Mutating a minibinder against toxin HigB-2

The target is toxin HigB-2.

Target sequence: MLFIETHIFTEDVKELLNDDEYREFQQFMADNPDWGDVIQNTGGLRKIRWAARGKGKRGGVRVIYYHKVTESQIRLLLIYKKGVQDDLSEGDKRQLRALTEGW

Starting binder: SEQLDLVKEFVKLMRESMEKAKTASDEEKEKLSDEALAKMWNALVEEGGPNFGIMLYIFYIMYRAFDVDVENNNFEKLDELMDKMLEIFEKLQ

The two are predicted to dock like this:
């Protein structure tokens, strides 16, 4: 099973899961690539709610992904924390500021 | 701009779904969030083009906020985010 990450996913997974937790997530997805519910009218995007062993319900994340069956690939698009939404993160502000200055 | 047009389309979609969510059960809210994702994703894909990476980032920020804030009934906070995004991209004109 090949995992392909967007730049967004790659940066945010580092903030949300440590290396062991991310390895656990990847193993879960390799064993259960279609576990996430299909989101209708998206061409096959799936949303999954996942928590590392020992984290409990409050430690969970949501992942938007798709499984390209013909190529044995899982394409990880987005990851974010469930249950709590803060203001725009410092990373978000930095990216948005770069957009306003770099255009 | 294409980015501002996309943000405006996302705000429209999010506000329509948010109004329904204010009186929705938890199960209905989850369906509304998935429907909003589908509409926003399709608007993003339809725009396409060389700026897809930046437009994907706009989609991420806005959908993430919608999904979490609707679940937690933080509708005022969601409105504030939508206004901030409009303001940011209006300044890019």
């Amino acid at each position: 099973m090949l995992f392909i990450e967007t730049h967004i996913f790659t940066e945010d997974v580092k903030e949300l899961l440590n290396d062991d937790e991310y390895r656990e997530f990847q193993q879960f997805m390799a064993d259960n690539p279609d576990w996430g519910d299909v989101i209708q009218n998206t061409g096959g995007l799936r949303k999954i709610r996942w928590a590392a062993r020992g984290k409990g319900k409050r430690g969970g994340v949501r992942v938007i992904y798709y499984h390209k069956v013909t190529e044995s690939q899982i394409r990880l698009l987005l990851i974010y924390k469930k249950g709590v939404q803060d203001d725009l993160s410092e990373g978000d502000k930095r990216q948005l500021r770069a957009l306003t200055e770099g255009w | 701009s294409e980015q501002l047009d996309l943000v405006k389309e996302f705000v429209k979609l999010m506000r329509e779904s948010m109004e329904k969510a204010k009186t929705a059960s938890d199960e209905e809210k989850e369906k509304l969030s998935d429907e909003a994702l589908a509409k926003m994703w399709n608007a993003l894909v339809e725009e396409g083009g060389p700026n897809f990476g930046i437009m994907l980032y706009i989609f991420y920020i806005m959908y993430r906020a919608f999904d979490v804030d609707v679940e937690n009934n933080n509708f005022e906070k969601l409105d504030e985010l939508m206004d901030k995004m409009l303001e940011i991209f209006e300044k890019l004109q």

All structures and binding effects here are computed rather than measured, and may be mistaken.

1. The variant with binder mutations Glu30 to Trp and Tyr63 to Trp shows essentially unchanged predicted binding. Trp30 rests against target Lys47 and Arg49, giving up a salt bridge to the latter, while Trp63 exchanges a hydrogen bond to target Lys47 for one to Tyr80. Gains and losses may cancel. The starting binder remains the template, the best design so far.

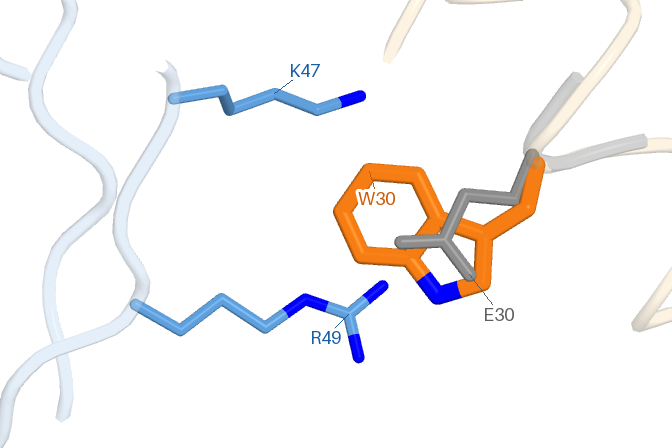
Glu30 to Trp beside target Lys47 and Arg49, with the old side chain gray, the new one orange and target residues blue. In every panel, a dashed line is a polar contact in that particular model; the text follows the consensus of the predictions, so the two can differ.

2. Together, Gln3 to Leu and Asn74 to Glu push predicted binding upward. Leu3, in the first helix, meets target Trp103 as glutamine did, but a nonpolar side chain plausibly suits the ring better. Loop position 74 has no lasting target contact before or after. Both mutations enter the template, their contributions unresolved.

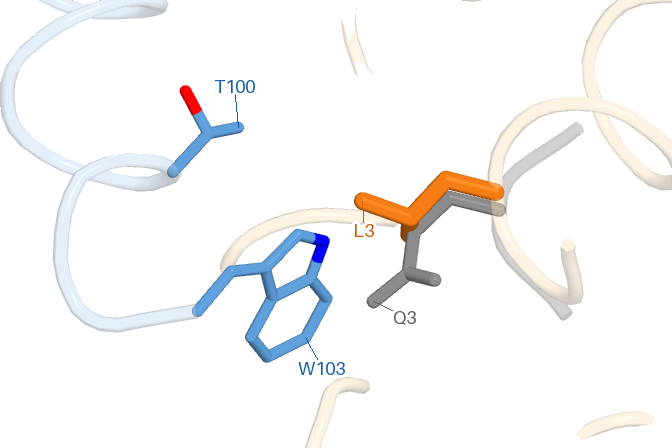
Gln3 to Leu near target Thr100 and Trp103.

3. With Asp69 to Leu and Lys77 to Pro, the binder is expected to hold the target less tightly than the template does. Both new residues touch target Asp86. A like-charge pairing with target Asp87 disappears, but so do Lys77's contact with that residue and its hydrogen bond to the target's Gln85 backbone. Proline may also disturb the fourth helix.

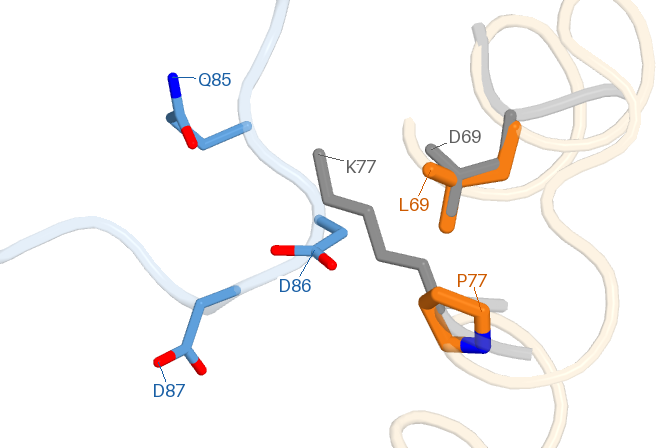
Lys77 to Pro and Asp69 to Leu near target Gln85, Asp86 and Asp87.

4. Comparing Tyr63 to Asn plus Asp67 to Phe with the template, the prediction strongly favors the template. In the third helix, Asn63 loses the hydrogen bond to target Lys47. Phe67 still lies against target Tyr80, but can neither hydrogen-bond to it nor pair with target Arg62 as aspartate did. This patch appears to need polar partners.

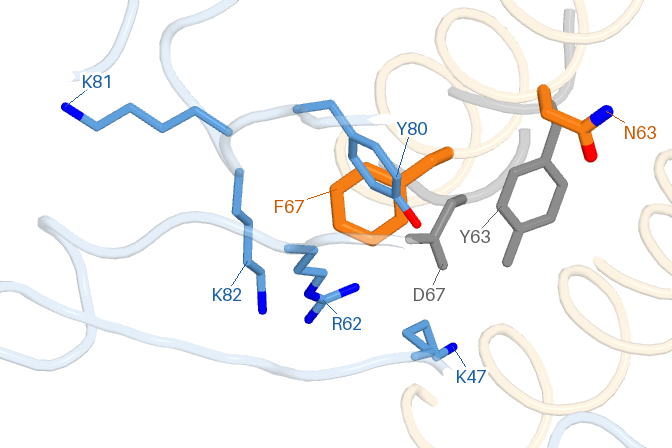
Asp67 to Phe and Tyr63 to Asn near target Lys47, Arg62 and Tyr80.

5. The variant combining Ile54 to Ser, Tyr57 to Phe and Glu71 to Asp probably binds worse, according to the prediction. Ser54 offers target Leu99 less nonpolar surface, and Phe57 lacks the hydroxyl that bonded to target Asp92. Asp71 touches target Lys82 instead of forming a salt bridge with Arg62. Any of these could contribute.

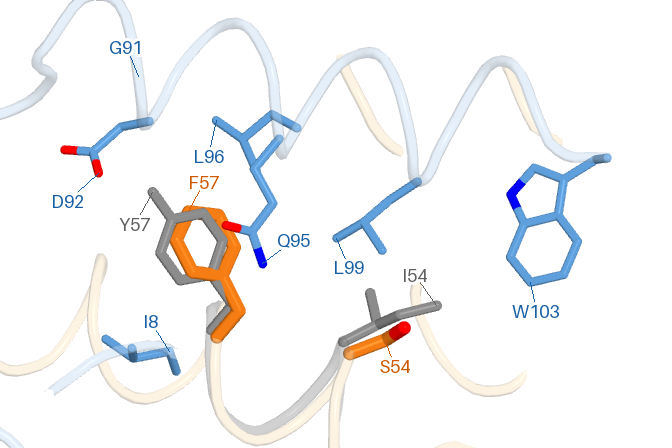
Tyr57 to Phe and Ile54 to Ser near target Ile8, Asp92, Leu96 and Leu99.

6. The Tyr60 to Leu, Glu71 to Asp and Leu81 to Met variant shows better predicted binding. Leu60 gives up hydrogen bonds to target Asp12 and the Ile79 backbone, and nestles among target Thr6, Ile8, Leu77 and Leu78, a largely nonpolar site. Binder Arg64 now pairs with the freed Asp12. Asp71 again meets target Lys82, and Met81 contacts target Leu88 where leucine touched Asp87. Better matching of polarity may explain the gain. All three mutations join the template.

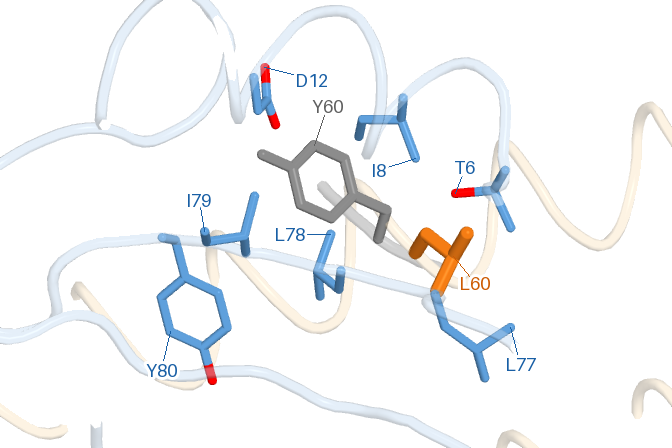
Tyr60 to Leu among target Thr6, Ile8, Asp12, Leu77 and Leu78.

7. Asp69 to Tyr with Met85 to Gln moves predicted binding downward. Tyr69 replaces the like-charge pairing with a hydrogen bond to target Asp87, seemingly a benefit. However, polar Gln85 only grazes target Leu88 and Leu96, which methionine covered, and binder Ala65 loses contact with Asp87. The lost packing may outweigh the new bond.

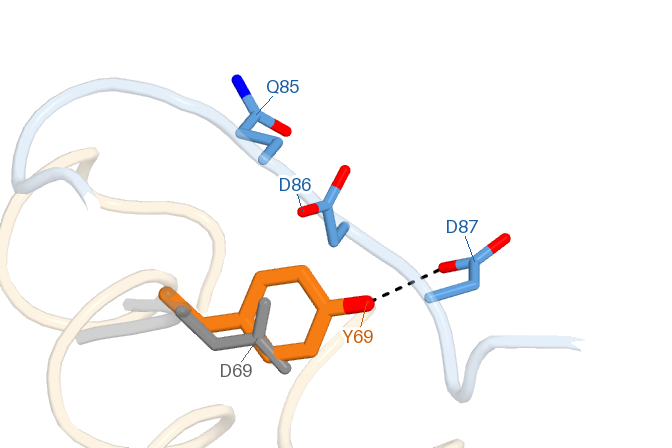
Asp69 to Tyr beside target Gln85, Asp86 and Asp87.

8. A binder carrying Ile61 to Phe, Arg64 to Gln and Leu92 to Ile is predicted to bind far less tightly than the template. Neutral Gln64 forfeits salt bridges to target Asp12 and Asp92 and a hydrogen bond to the Asp87 backbone. Phe61 keeps target Leu88 but loses Ile8 and Leu96, and Ile92 loses target Trp103. Both charge pairing and nonpolar fit seem to suffer.

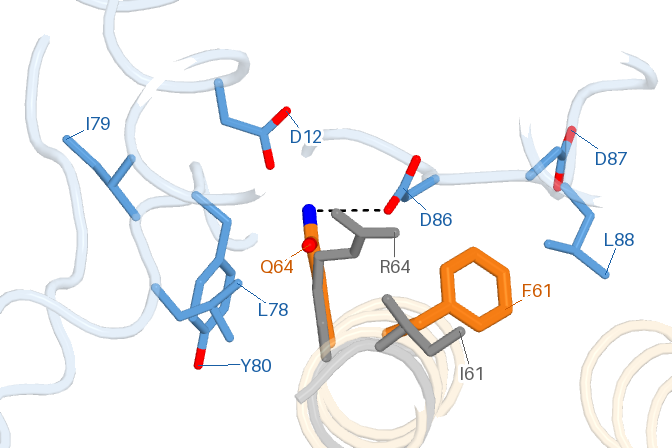
Arg64 to Gln and Ile61 to Phe near target Asp12, Tyr80, Asp87 and Leu88.

9. When Leu60 to Phe, Asn72 to Leu and Lys84 to Ala are set against the template, the template has a large computed advantage. Phe60 loses target Thr6, perhaps because a rigid ring fits the site poorly. Leu72 touches target Gly83 but cannot keep asparagine's hydrogen bond to the Lys82 backbone. Ala84 removes a like charge near target Lys93, evidently without compensating.

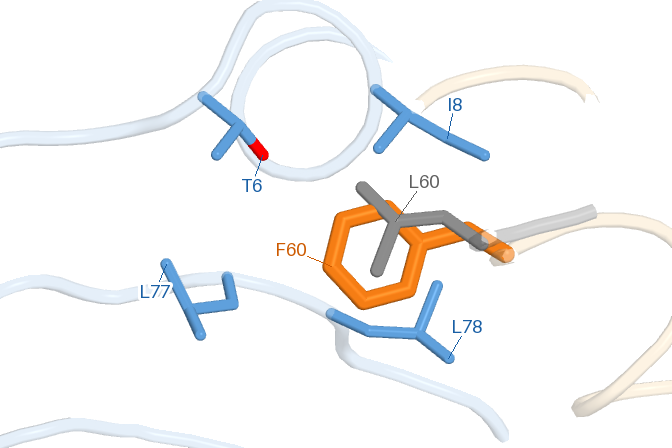
Leu60 to Phe among target Thr6, Ile8, Leu77 and Leu78.

10. The Arg64 to Lys and Asp69 to Tyr variant likely binds worse, as modelled. Lys64 keeps the salt bridge to target Asp12 but loses Asp92 and the Asp87 backbone, suggesting that one amine cannot replace arginine's branched head. Tyr69 merely brushes target Asp86 and Asp87.

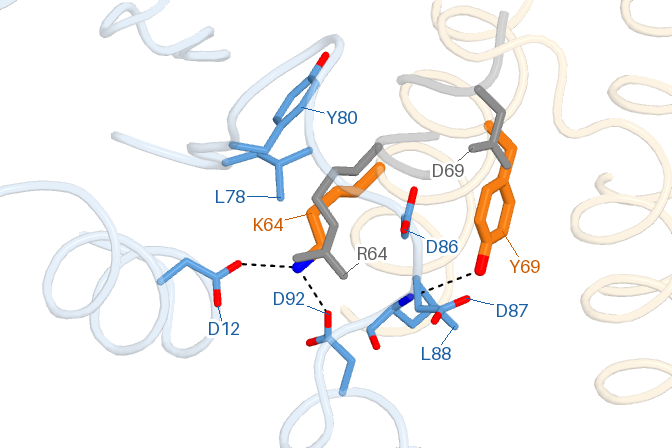
Arg64 to Lys and Asp69 to Tyr near target Asp12, Asp87 and Asp92.

11. The Leu3 to Phe, Ile54 to Val and Lys77 to Tyr variant shows much poorer predicted binding. Phe3 retains target Trp103, and Val54 reaches target Leu99 and Trp103, where the template's isoleucine makes no persistent contact. Tyr77 shifts from target Asp87 to Gln85. Removing a positive charge beside an acidic loop may hurt, but the contacts do not explain so large a drop.

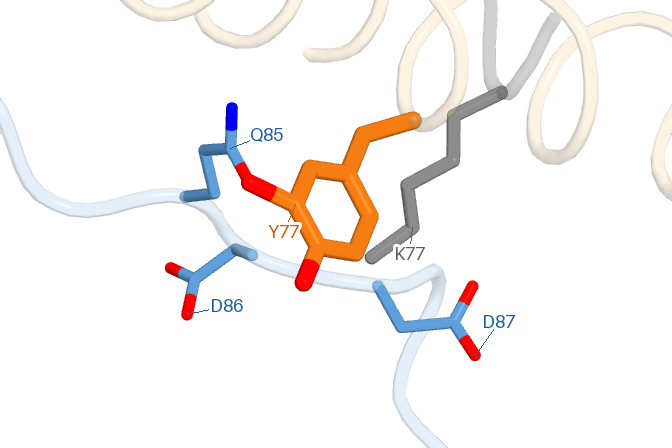
Lys77 to Tyr near target Gln85, Asp86 and Asp87.

12. Asp34 to Glu, Leu37 to Val and Asp67 to Tyr drive predicted binding sharply downward. The variant cannot be placed reliably on the target, so its contacts are unknown. In the template, Asp34 pairs with target Lys47, Leu37 covers target Ile39 and Ile64, and Asp67 bonds to target Tyr80 and Lys82. Disturbing the second and third helices together may remove too many anchors.

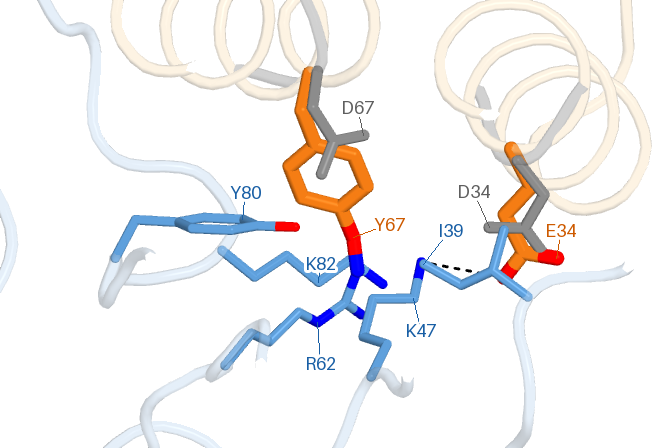
Asp67 to Tyr and Asp34 to Glu near target Ile39, Lys47, Tyr80 and Lys82.

13. With Leu3 to Phe, Leu37 to Ala and Leu60 to Val, expected affinity falls far below the template's. Phe3 still meets target Trp103, but Ala37 loses target Ile64 and scarcely reaches Ile39, while Val60 loses target Thr6. The shorter side chains probably leave both sites underfilled.

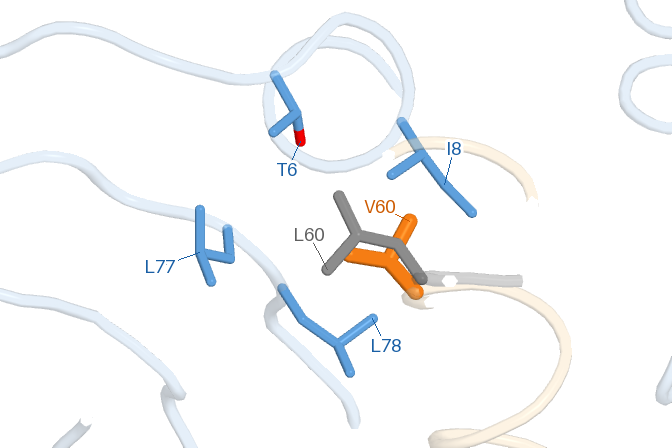
Leu60 to Val among target Thr6, Ile8, Leu77 and Leu78.

14. Between Ile54 to Ala plus Asp69 to Tyr and the template, the predicted advantage goes to the template. Ala54 touches target Leu99, and Tyr69 hydrogen-bonds to the backbone of target Gln85 and Asp86. These gains do not explain the decline. As in variants 3, 7 and 10, replacing Asp69 coincides with binder Ala65 leaving target Asp87, a possible cost.

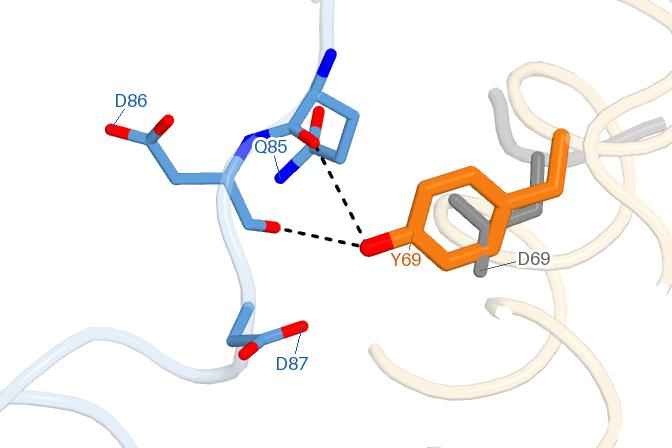
Asp69 to Tyr against target Gln85, Asp86 and Asp87.

15. The Ala38 to Val, Ile54 to Leu and Phe89 to Val variant is modelled as a probably weaker binder. Val38 shifts from target Asn41 to Thr42, and Leu54 touches target Leu99. Val89 abandons the phenyl ring's contacts with target Leu96, Thr100 and Trp103, which seems the likeliest cost.

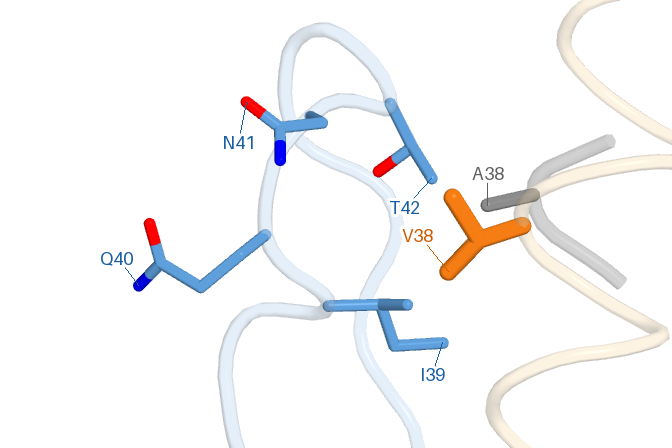
Ala38 to Val beside target Asn41 and Thr42.

16. The Ala38 to Gln, Glu74 to Thr and Phe89 to Thr variant shows poorer predicted binding. Gln38 trades contact with target Asn41 for Gln40 and Thr42, bonding to the Gln40 backbone, and position 74 still has no stable partner. Thr89, like valine, leaves the target's nonpolar patch, and binder Tyr57 loses its bond to target Asp92. A large side chain at 89 again appears useful, although position 38 changes in both variants.

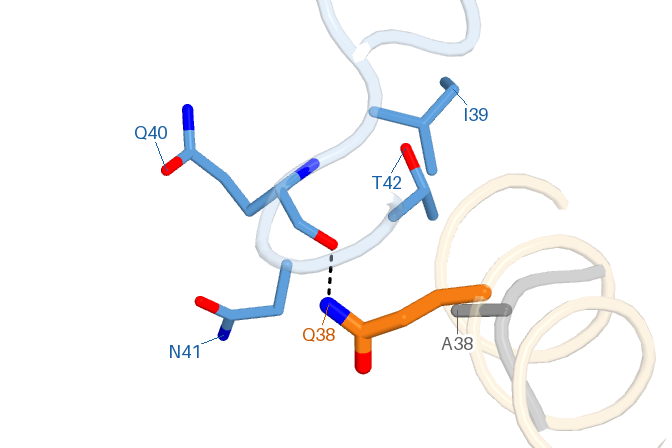
Ala38 to Gln beside target Gln40, Asn41 and Thr42.

Variant 6 is the best design overall and is predicted to bind far better than the starting binder. It carries Gln3 to Leu, Tyr60 to Leu, Glu71 to Asp, Asn74 to Glu and Leu81 to Met.

Final binder: SELLDLVKEFVKLMRESMEKAKTASDEEKEKLSDEALAKMWNALVEEGGPNFGIMLYIFLIMYRAFDVDVDNNEFEKLDEMMDKMLEIFEKLQ

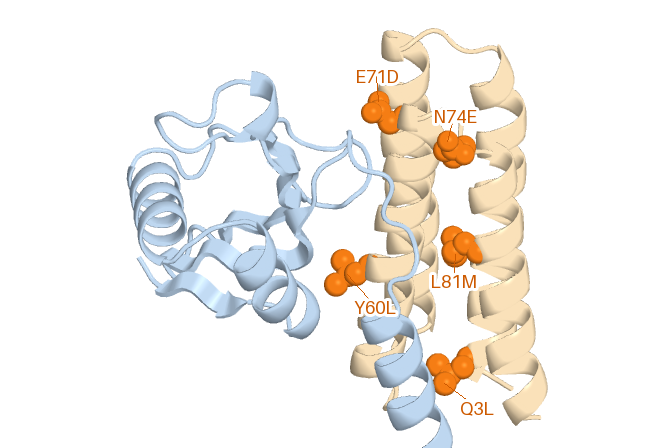
The final complex, with the target pale blue, the binder pale orange and side chains that differ from the start as orange spheres.

Since no mutation is tested alone, the preferences are inferred from combinations. The predictions favor closely fitted nonpolar side chains on the binder: Leu60 against target Ile8, Leu77 and Leu78; Leu37 against target Ile39 and Ile64; Ile61, Met81 and Met85 around target Leu88; and Leu3, Phe89 and Leu92 around target Trp103. Binder Trp41, never varied, covers target Thr42 and Leu45.

Around these, the predictions favor specific polar partners: Arg64 bridging target Asp12 and Asp92, Tyr57 bonding to Asp92, Asp34 and Asp67 facing target Lys47 and Lys82, Asn72 bonding to the Lys82 backbone, and Lys77 beside target Asp87. They disfavor rings at binder positions 60, 61 and 67, smaller side chains at 37 and 89, valine at 60, and any tested substitute for Arg64. Replacing Asp69 or Lys84 to relieve a like-charge pairing brings no predicted gain in the combinations tried.